Substitutions in a minibinder against a fungal gamma-glutamylcyclotransferase

The starting design was a 67-residue minibinder with three helices, modelled against glutathione-specific gamma-glutamylcyclotransferase from Agaricomycetes. All structures and binding effects described here were computed, and none was measured.

Target sequence: MSPAPPPPFVVFGYGSLIFKWYFSTTVPGFLKGYVRRFAQKSHDHRGTPENPGRVVTLVHKEDWDLFSCADAFPDEDTVWGVAYTIDPEFEADDGYTMETIPIYGVVEGAEAVIIQQCYVGRKDNPSFIGSEPLPALAHRIWVSEGPSGLNKEYLYSLADAVRELSPASHDAHLFALEALVKGLDATA

Starting binder sequence: MTEEEQKEFEKEMEEKLEIIDIMVKIIKENPDGPGNKEIEEIAHSLLQEVLKKLAKYNPDRFIEALQ

Here is the predicted structure of the unmutated complex.
């Protein structure tokens, strides 16, 4: 008889993972106590070093409150995304820490923990710039392009994907930004 | 890990991500296509391998993949 497998390793996708590699086994859910914000420069995917774009980052709410002076939606504290359950592997490497962060879902009309823990990335990032006023952020996204394509197409793909995750999904920052950038397209 | 081993690892990971992209594109462009279930299983298994290895050996690139 084989020993019991170790617990699953779960990755929470909050950006391009939601729309780029969506599989039939992908599980929608949300984090509490975090925000998803276009608060990171992109020098080499959705912009250039001379004209960086913006991509999303995941920030703990208490940390974001230190940088949110221009944030139009300071009361948001949930992030809808997807869970990827990775086949179990031994947690034996002392060089890694994994924080226990529950992923929630809506089960029979009620909020419930659906996954007990997932991996959360590093907080400190030299490309992190904090909040920007929405019109300025929208214009940056609207004009930027990098080797991975147009920054606005990244925004539109993410908004479409998040919208489809659940009838309960929401993200005021993302959808306000989408509307502003679509408005810029309509006037160009 | 040596500098050369790190370069080889990163090259391998990027090649695998490109393969995953191609497989997902095939499924998207032909939603009722034959073998899509098998293509999806291969792409999903490959993505699991890549994400697990990046989380261990290149955490910055792992975070970038989530963004």
């Amino acid at each position: 008889m084989s020993p019991a497998p170790p617990p699953p390793f779960v990755v929470f996708g909050y950006g391009s993972l939601i729309f780029k590699w969506y599989f039939s086994t992908t599980v929608p859910g949300f984090l509490k106590g975090y925000v998803r914000r276009f608060a990171q420069k992109s020098h080499d995917h959705r912009g250039t070093p001379e004209n960086p774009g913006r991509v999303v980052t995941l920030v703990h709410k208490e940390d974001w409150d230190l940088f949110s002076c221009a944030d139009a939606f300071p009361d948001e504290d949930t992030v809808w995304g997807v869970a990827y359950t990775i086949d179990p592997e031994f947690e034996a490497d002392d060089g890694y820490t994994m924080e226990t962060i529950p992923i929630y879902g809506v089960v029979e009309g009620a909020e419930a923990v659906i996954i007990q823990q997932c991996y959360v990335g590093r907080k400190d990032n030299p490309s992190f710039i904090g909040s920007e006023p929405l019109p300025a952020l929208a214009h940056r996204i609207w004009v930027s392009e990098g080797p991975s394509g147009l920054n606005k197409e990244y925004l539109y793909s993410l908004a479409d994907a998040v919208r489809e995750l659940s009838p309960a999904s929401h993200d005021a920052h993302l959808f306000a930004l989408e509307a502003l950038v679509k408005g810029l397209d309509a006037t160009a | 890990m040596t500098e050369e081993e790190q370069k080889e690892f990163e090259k391998e990971m990027e090649e695998k991500l490109e393969i995953i992209d191609i497989m997902v594109k095939i499924i998207k462009e032909n939603p009722d296509g034959p073998g899509n279930k098998e293509i999806e299983e291969i792409a999903h298994s490959l993505l699991q391998e890549v994400l697990k290895k990046l989380a261990k050996y290149n955490p910055d690139r792992f975070i970038e993949a989530l963004q």

Helix 1 of the binder lay against target W21 and F23. Helix 2 ran from target F23 and S24 along the strand carrying Y84, T85 and I86. Helix 3 and the binder's tail met target V11 and the stretch from Y14 to S16. Each trial altered the best design so far, called the template. Substitutions always refer to the binder.

Trial 1 combined I20V, K52L and L66A, and in simulations the variant was predicted to bind less favorably than the template. Binder V20 still touched target W21. Binder L52 traded a salt bridge to target E89 for contacts including F9 and F90, while A66 kept backbone hydrogen bonds but no longer reached target V11. Losing the charge pair or the leucine's bulk could explain the decline.

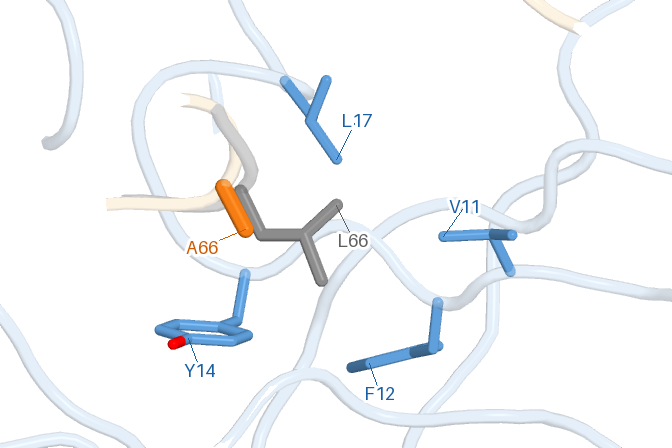
L66A near target V11, Y14 and L17, with the old side chain gray, the new one orange and target residues blue. In every panel, a dashed line is a polar contact in that particular model; some don't hold up in repeat predictions, and the text doesn't count them.

Once E40A, L47D and L66Y were introduced in trial 2, the predicted interaction weakened. Binder A40 gave up the hydrogen bonds to target S24. Binder D47 hydrogen-bonded to target W21 and Y84 but put a charge among aromatic rings, where shedding water is probably costly. Binder Y66 left target V11 and Y14 for Y84. Any of these could have contributed.

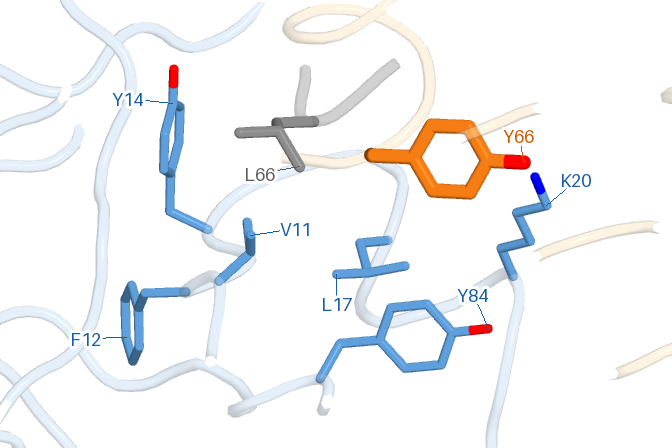
L66Y with target V11, Y14 and Y84.

The trial 3 variant, Q48Y with K56M and Q67H, seemed in the models to bind less strongly than the template. Each substitution exchanged a hydrogen bond for surface contact. Binder Y48 lost the bond to the target T85 backbone, M56 lost the one to target Y96, and H67 merely rested against target Q40. Binder H44 and L47 also parted from target Y84, suggesting a looser seat for helix 2.

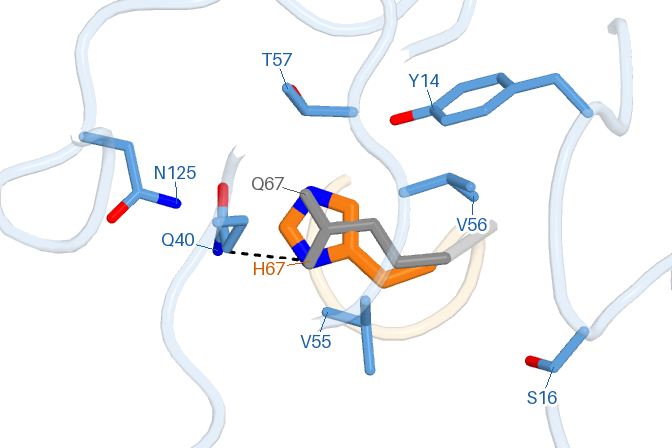
Q67H with target Y14, S16 and Q40.

In trial 4, the Q48M variant was expected to bind about as strongly as the template, which was kept. Methionine could not repeat glutamine's hydrogen bond to the target T85 backbone, but lay against target Y84 and I86. The nonpolar contact may have offset the lost bond.

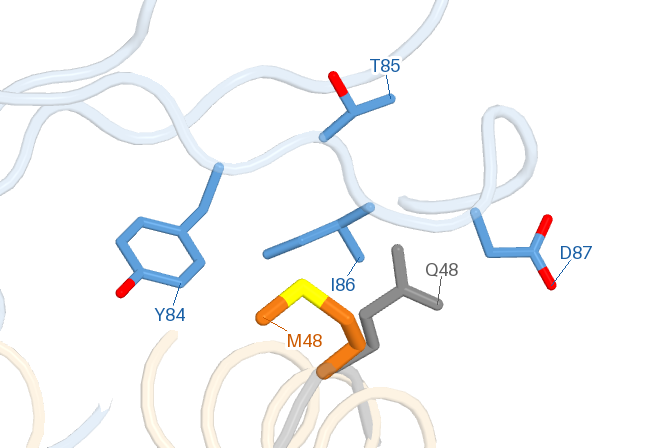
Q48M beside target Y84, T85 and I86.

In trial 5, E64S was predicted to leave binding essentially unchanged. Binder E64 had hydrogen-bonded to target H45 while sitting near the like charge of target D44, and serine made no lasting contact. Attraction and repulsion may have been removed together, or neither may have mattered much.

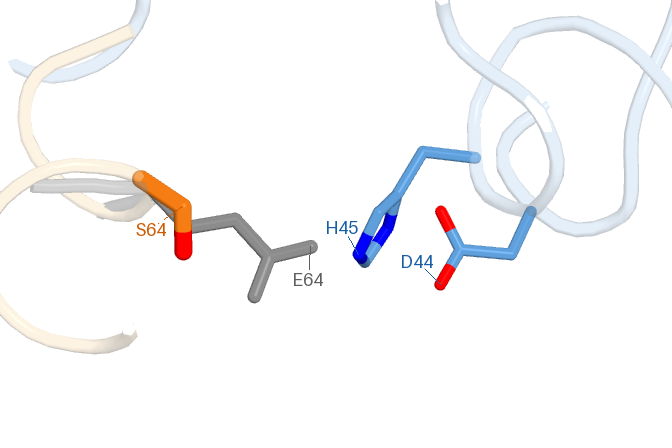
E64S near target D44 and H45.

Versus the template, D21R, Q48D and L66D in trial 6 were predicted to bind far worse. The variant could not be placed reliably, so only the old contacts offer clues. Arginine replaced the binder aspartate that had paired with target K20, and new negative charges arrived beside the target T85 backbone and the nonpolar V11. These mismatches are plausible causes, though none was isolated.

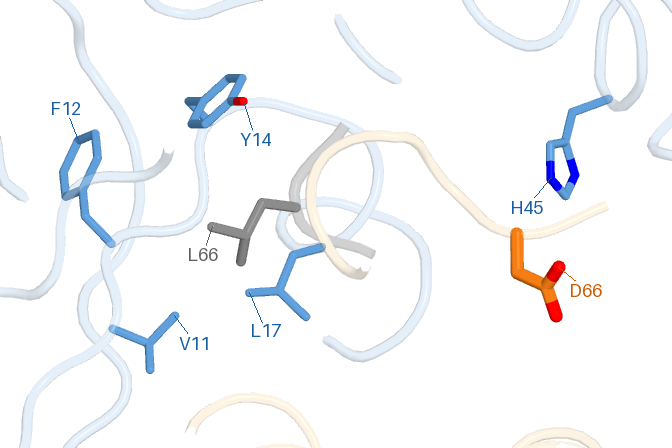
L66D near target V11, Y14 and L17, with the variant laid onto the earlier design's pose.

Simulations of trial 7, with E40R, L47I and A65P, predicted far less favorable binding and gave no dependable arrangement of the complex. Arginine removed the carboxylate that had bonded to target S24, and isoleucine changed the shape facing target W21, F23 and Y84. Proline, which lacks a backbone NH, may have distorted helix 3.

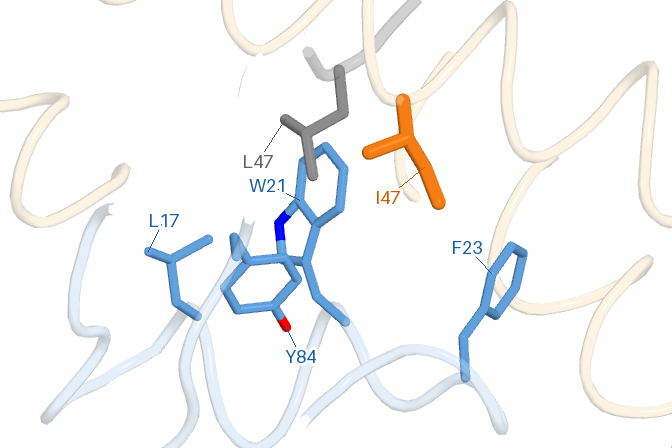
L47I with target W21, F23 and Y84.

With I20V alone in trial 8, the modelled interaction persisted much as before. The smaller valine still reached target W21, so isoleucine's extra carbon appeared dispensable. This suggests that the decline in trial 1 involved K52L, L66A or the combination.

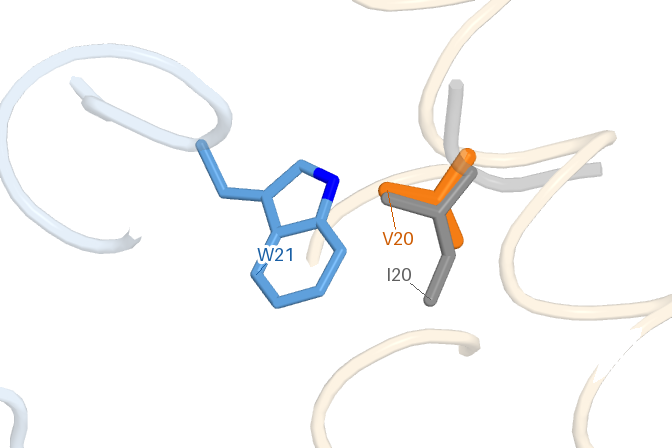
I20V beside target W21.

The K56H variant of trial 9 appeared in the models to bind about as strongly as the template. The backbone of binder K56 had hydrogen-bonded to target Y96, whereas histidine leaned on target D94 and bonded to its backbone. One polar contact apparently stood in for another.

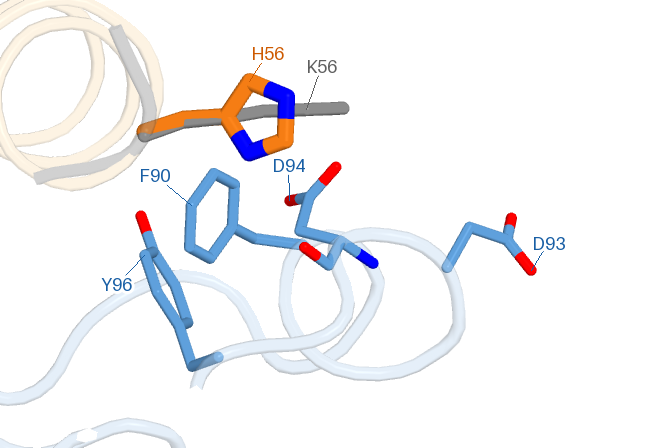
K56H near target D94 and Y96.

Trial 10 joined L47A, Q48Y and K56A, and the variant was expected to bind about as well as the template. Binder A47 kept target W21 and F23 but lost Y84, and A56 fell out of contact. Binder Y48 covered target T85 and I86, this time retaining the hydrogen bond to the T85 backbone. Binder L51 newly met target W21, perhaps compensating for the smaller residue at 47.

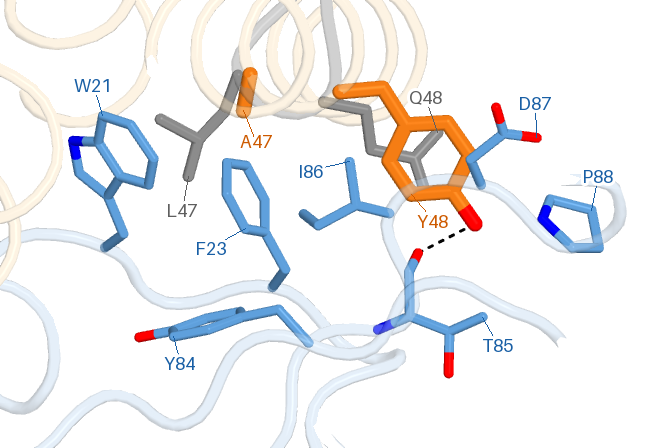
Q48Y and L47A with target W21, F23, Y84, T85 and I86.

For trial 11, V24I and H44Q together were predicted to make little difference to binding. Binder I24 added target W21 to its contact with F23. Binder Q44 stayed against target F23 and gained a hydrogen bond to T25, but lost Y84. The gains and the loss may have balanced.

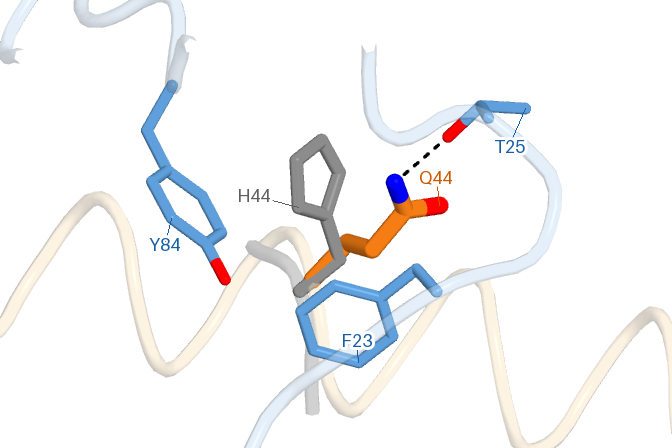
H44Q with target F23, T25 and Y84.

Against the template, L47F with E64N in trial 12 was computed to bind worse. Binder F47 kept leucine's aromatic partners and added target L17, yet binder A43 lost target F23 and binder H44 lost target Y84. Binder N64 exchanged target H45 for a hydrogen bond to K123. Since position 64 had tolerated serine, crowding by the phenylalanine is the likelier explanation, though unproven.

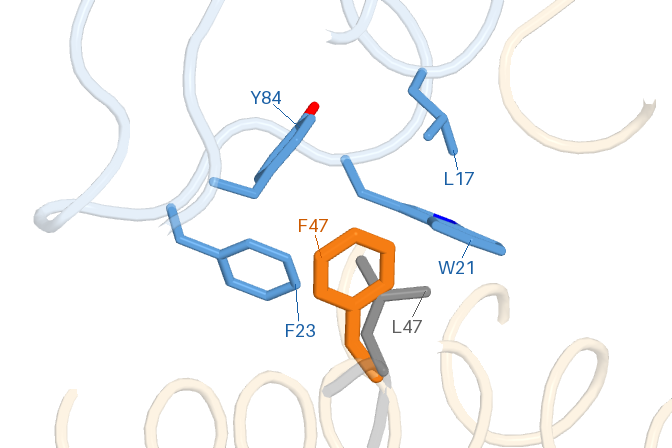
L47F among target L17, W21, F23 and Y84.

In simulations for trial 13, the H44D variant was predicted to bind more favorably, and it became the template. Histidine had only rested against target F23 and Y84. Aspartate kept those contacts and added hydrogen bonds to target T25 and Y84, whose hydroxyl groups are good partners for a carboxylate. Glutamine in trial 11 had bonded only to T25, so engaging both probably mattered.

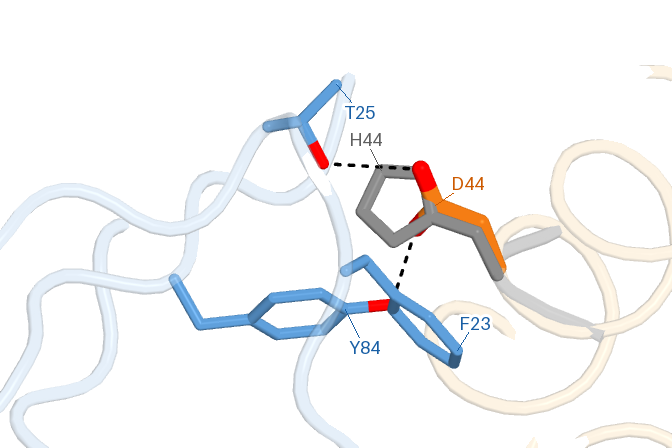
H44D with target F23, T25 and Y84.

Once Q48N, A55L and A65I were added in trial 14, the predicted interaction strengthened, and all three were carried forward. The shorter binder N48 hydrogen-bonded to the backbones of target T85 and D87, where glutamine in the template had reached only D87. Binder L55 extended alanine's contact with target F9 to A92. Position 65, previously only grazing the target, gained a backbone hydrogen bond to target S16. The credit could not be divided.

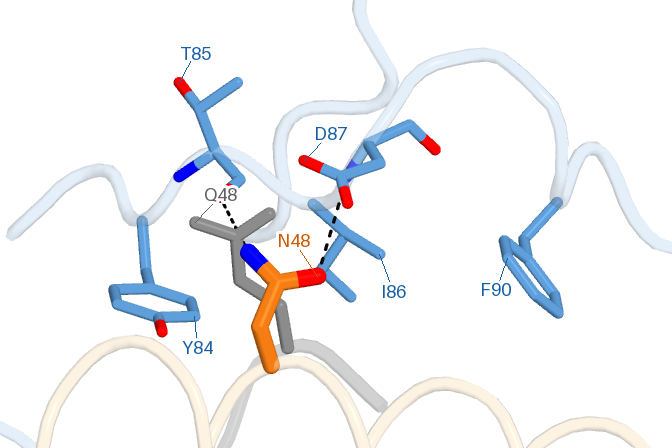
Q48N along target Y84, T85, I86 and D87.

The trial 15 variant, carrying L17F, L51Y and R61L, seemed in the models to bind less strongly than the template. Binder F17 still met target W21 and Y51 still met target Y84 and I86, so the larger rings found no new partners. Binder L61 lost arginine's faint contact with target H45. Binder L66 also lost its backbone hydrogen bond to target Y14, but the contacts do not clearly explain the outcome.

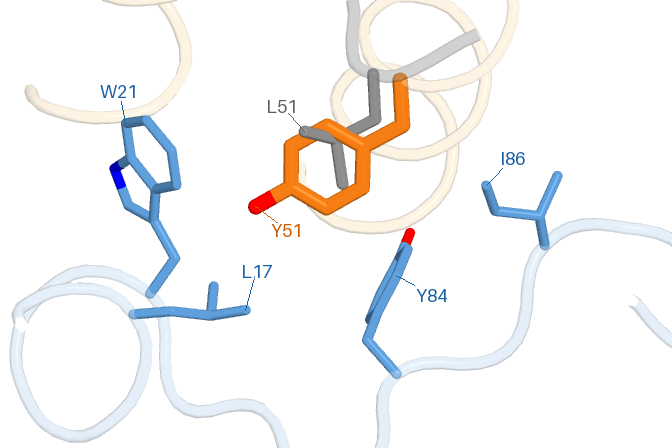
L51Y with target W21, Y84 and I86.

In trial 16, A43V with I63T was expected to bind less strongly. Binder T63 gained a hydrogen bond to the target R122 backbone, but V43 lost alanine's contact with target F23. Nearby, binder E40 lost its bond to the target S24 backbone, and binder D44 lost target F23 and T25. The branched valine may have pushed this end of helix 2 away.

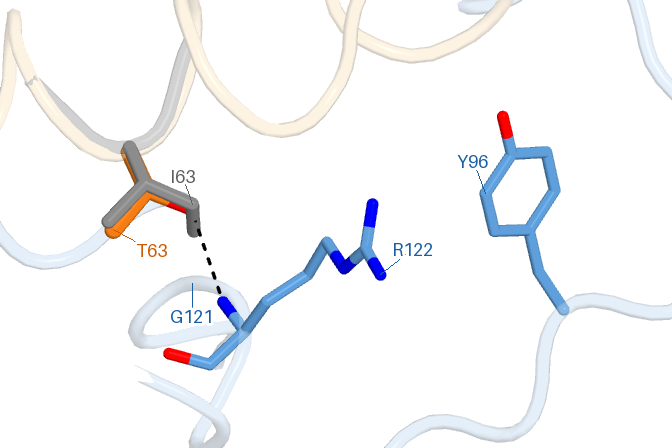
I63T near target G121 and R122.

In trial 17, E40N with K56P was predicted to weaken binding greatly. The shorter, neutral binder N40 only brushed target Y22, F23 and S24, forfeiting glutamate's hydrogen bonds to S24. Binder P56 touched target F90 but may have disturbed the end of helix 2. Position 56 had accepted histidine and alanine, though that says little about proline, so either substitution could have been responsible.

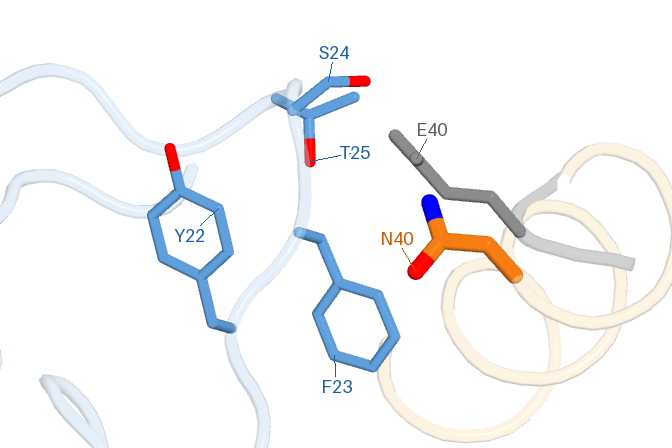
E40N beside target Y22, F23 and S24.

Versus the template, P59E with F62L in trial 18 was predicted to bind better, and both were kept. Binder P59 had simply touched target Y96, whereas glutamate lay against both Y96 and Y119 and hydrogen-bonded to them. Binder L62 moved from target V11 to Y119, which binder L66 also reached. A carboxylate again appeared to suit tyrosine hydroxyls, although its effect was not separated from that of F62L.

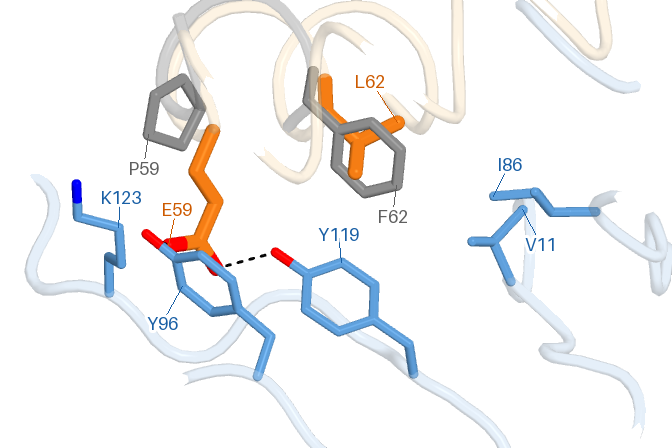
P59E and F62L with target V11, Y96 and Y119.

The trial 18 variant was the best design overall, carrying H44D, Q48N, A55L, P59E, F62L and A65I. It was predicted to bind far better than the starting design, with a confidently modelled interface.

Final binder sequence: MTEEEQKEFEKEMEEKLEIIDIMVKIIKENPDGPGNKEIEEIADSLLNEVLKKLLKYNEDRLIEILQ

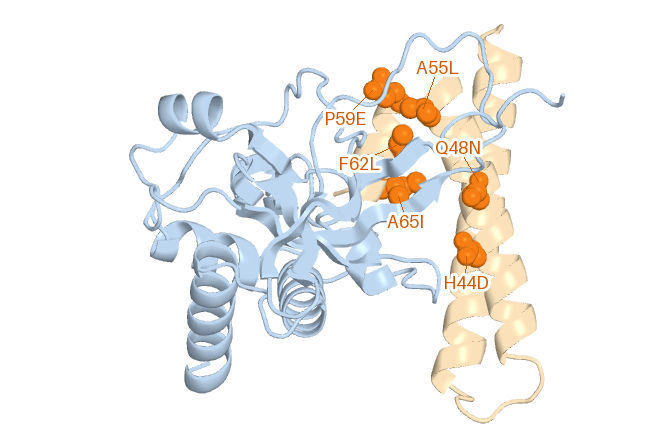
The whole final complex, with the target pale blue, the binder pale orange and side chains that differ from the start as orange spheres.

The predictions favored modest nonpolar side chains over the target's aromatic surface, with hydrogen-bond partners along its edges. Binder L17, I20, V24, A43 and L47 covered target W21 and F23, binder L51 met target Y84 and I86, and binder L66 lay against target V11 while its backbone bonded to Y14 and G15. Among the polar positions, aspartate at binder 44, engaging target T25 and Y84, was the only gain traced to a single substitution. The predictions also favored keeping glutamate at 40 for target S24, and binder D21 and Q67 retained their hydrogen bonds. Asparagine at 48 for the target backbone at T85 and D87, glutamate at 59 for target Y96 and Y119, and aliphatic residues at 55, 62 and 65 were favored as parts of combinations.

Binder positions 20, 56 and 64 tolerated some change without predicted gain. The evidence on what to avoid came entirely from combined substitutions. With that caution, the predictions disfavored replacing binder E40 or L66, enlarging A43, placing aromatic rings at 47 or 51, putting charges against the nonpolar patches, reversing the charge at 21, and introducing proline at 56 or 65.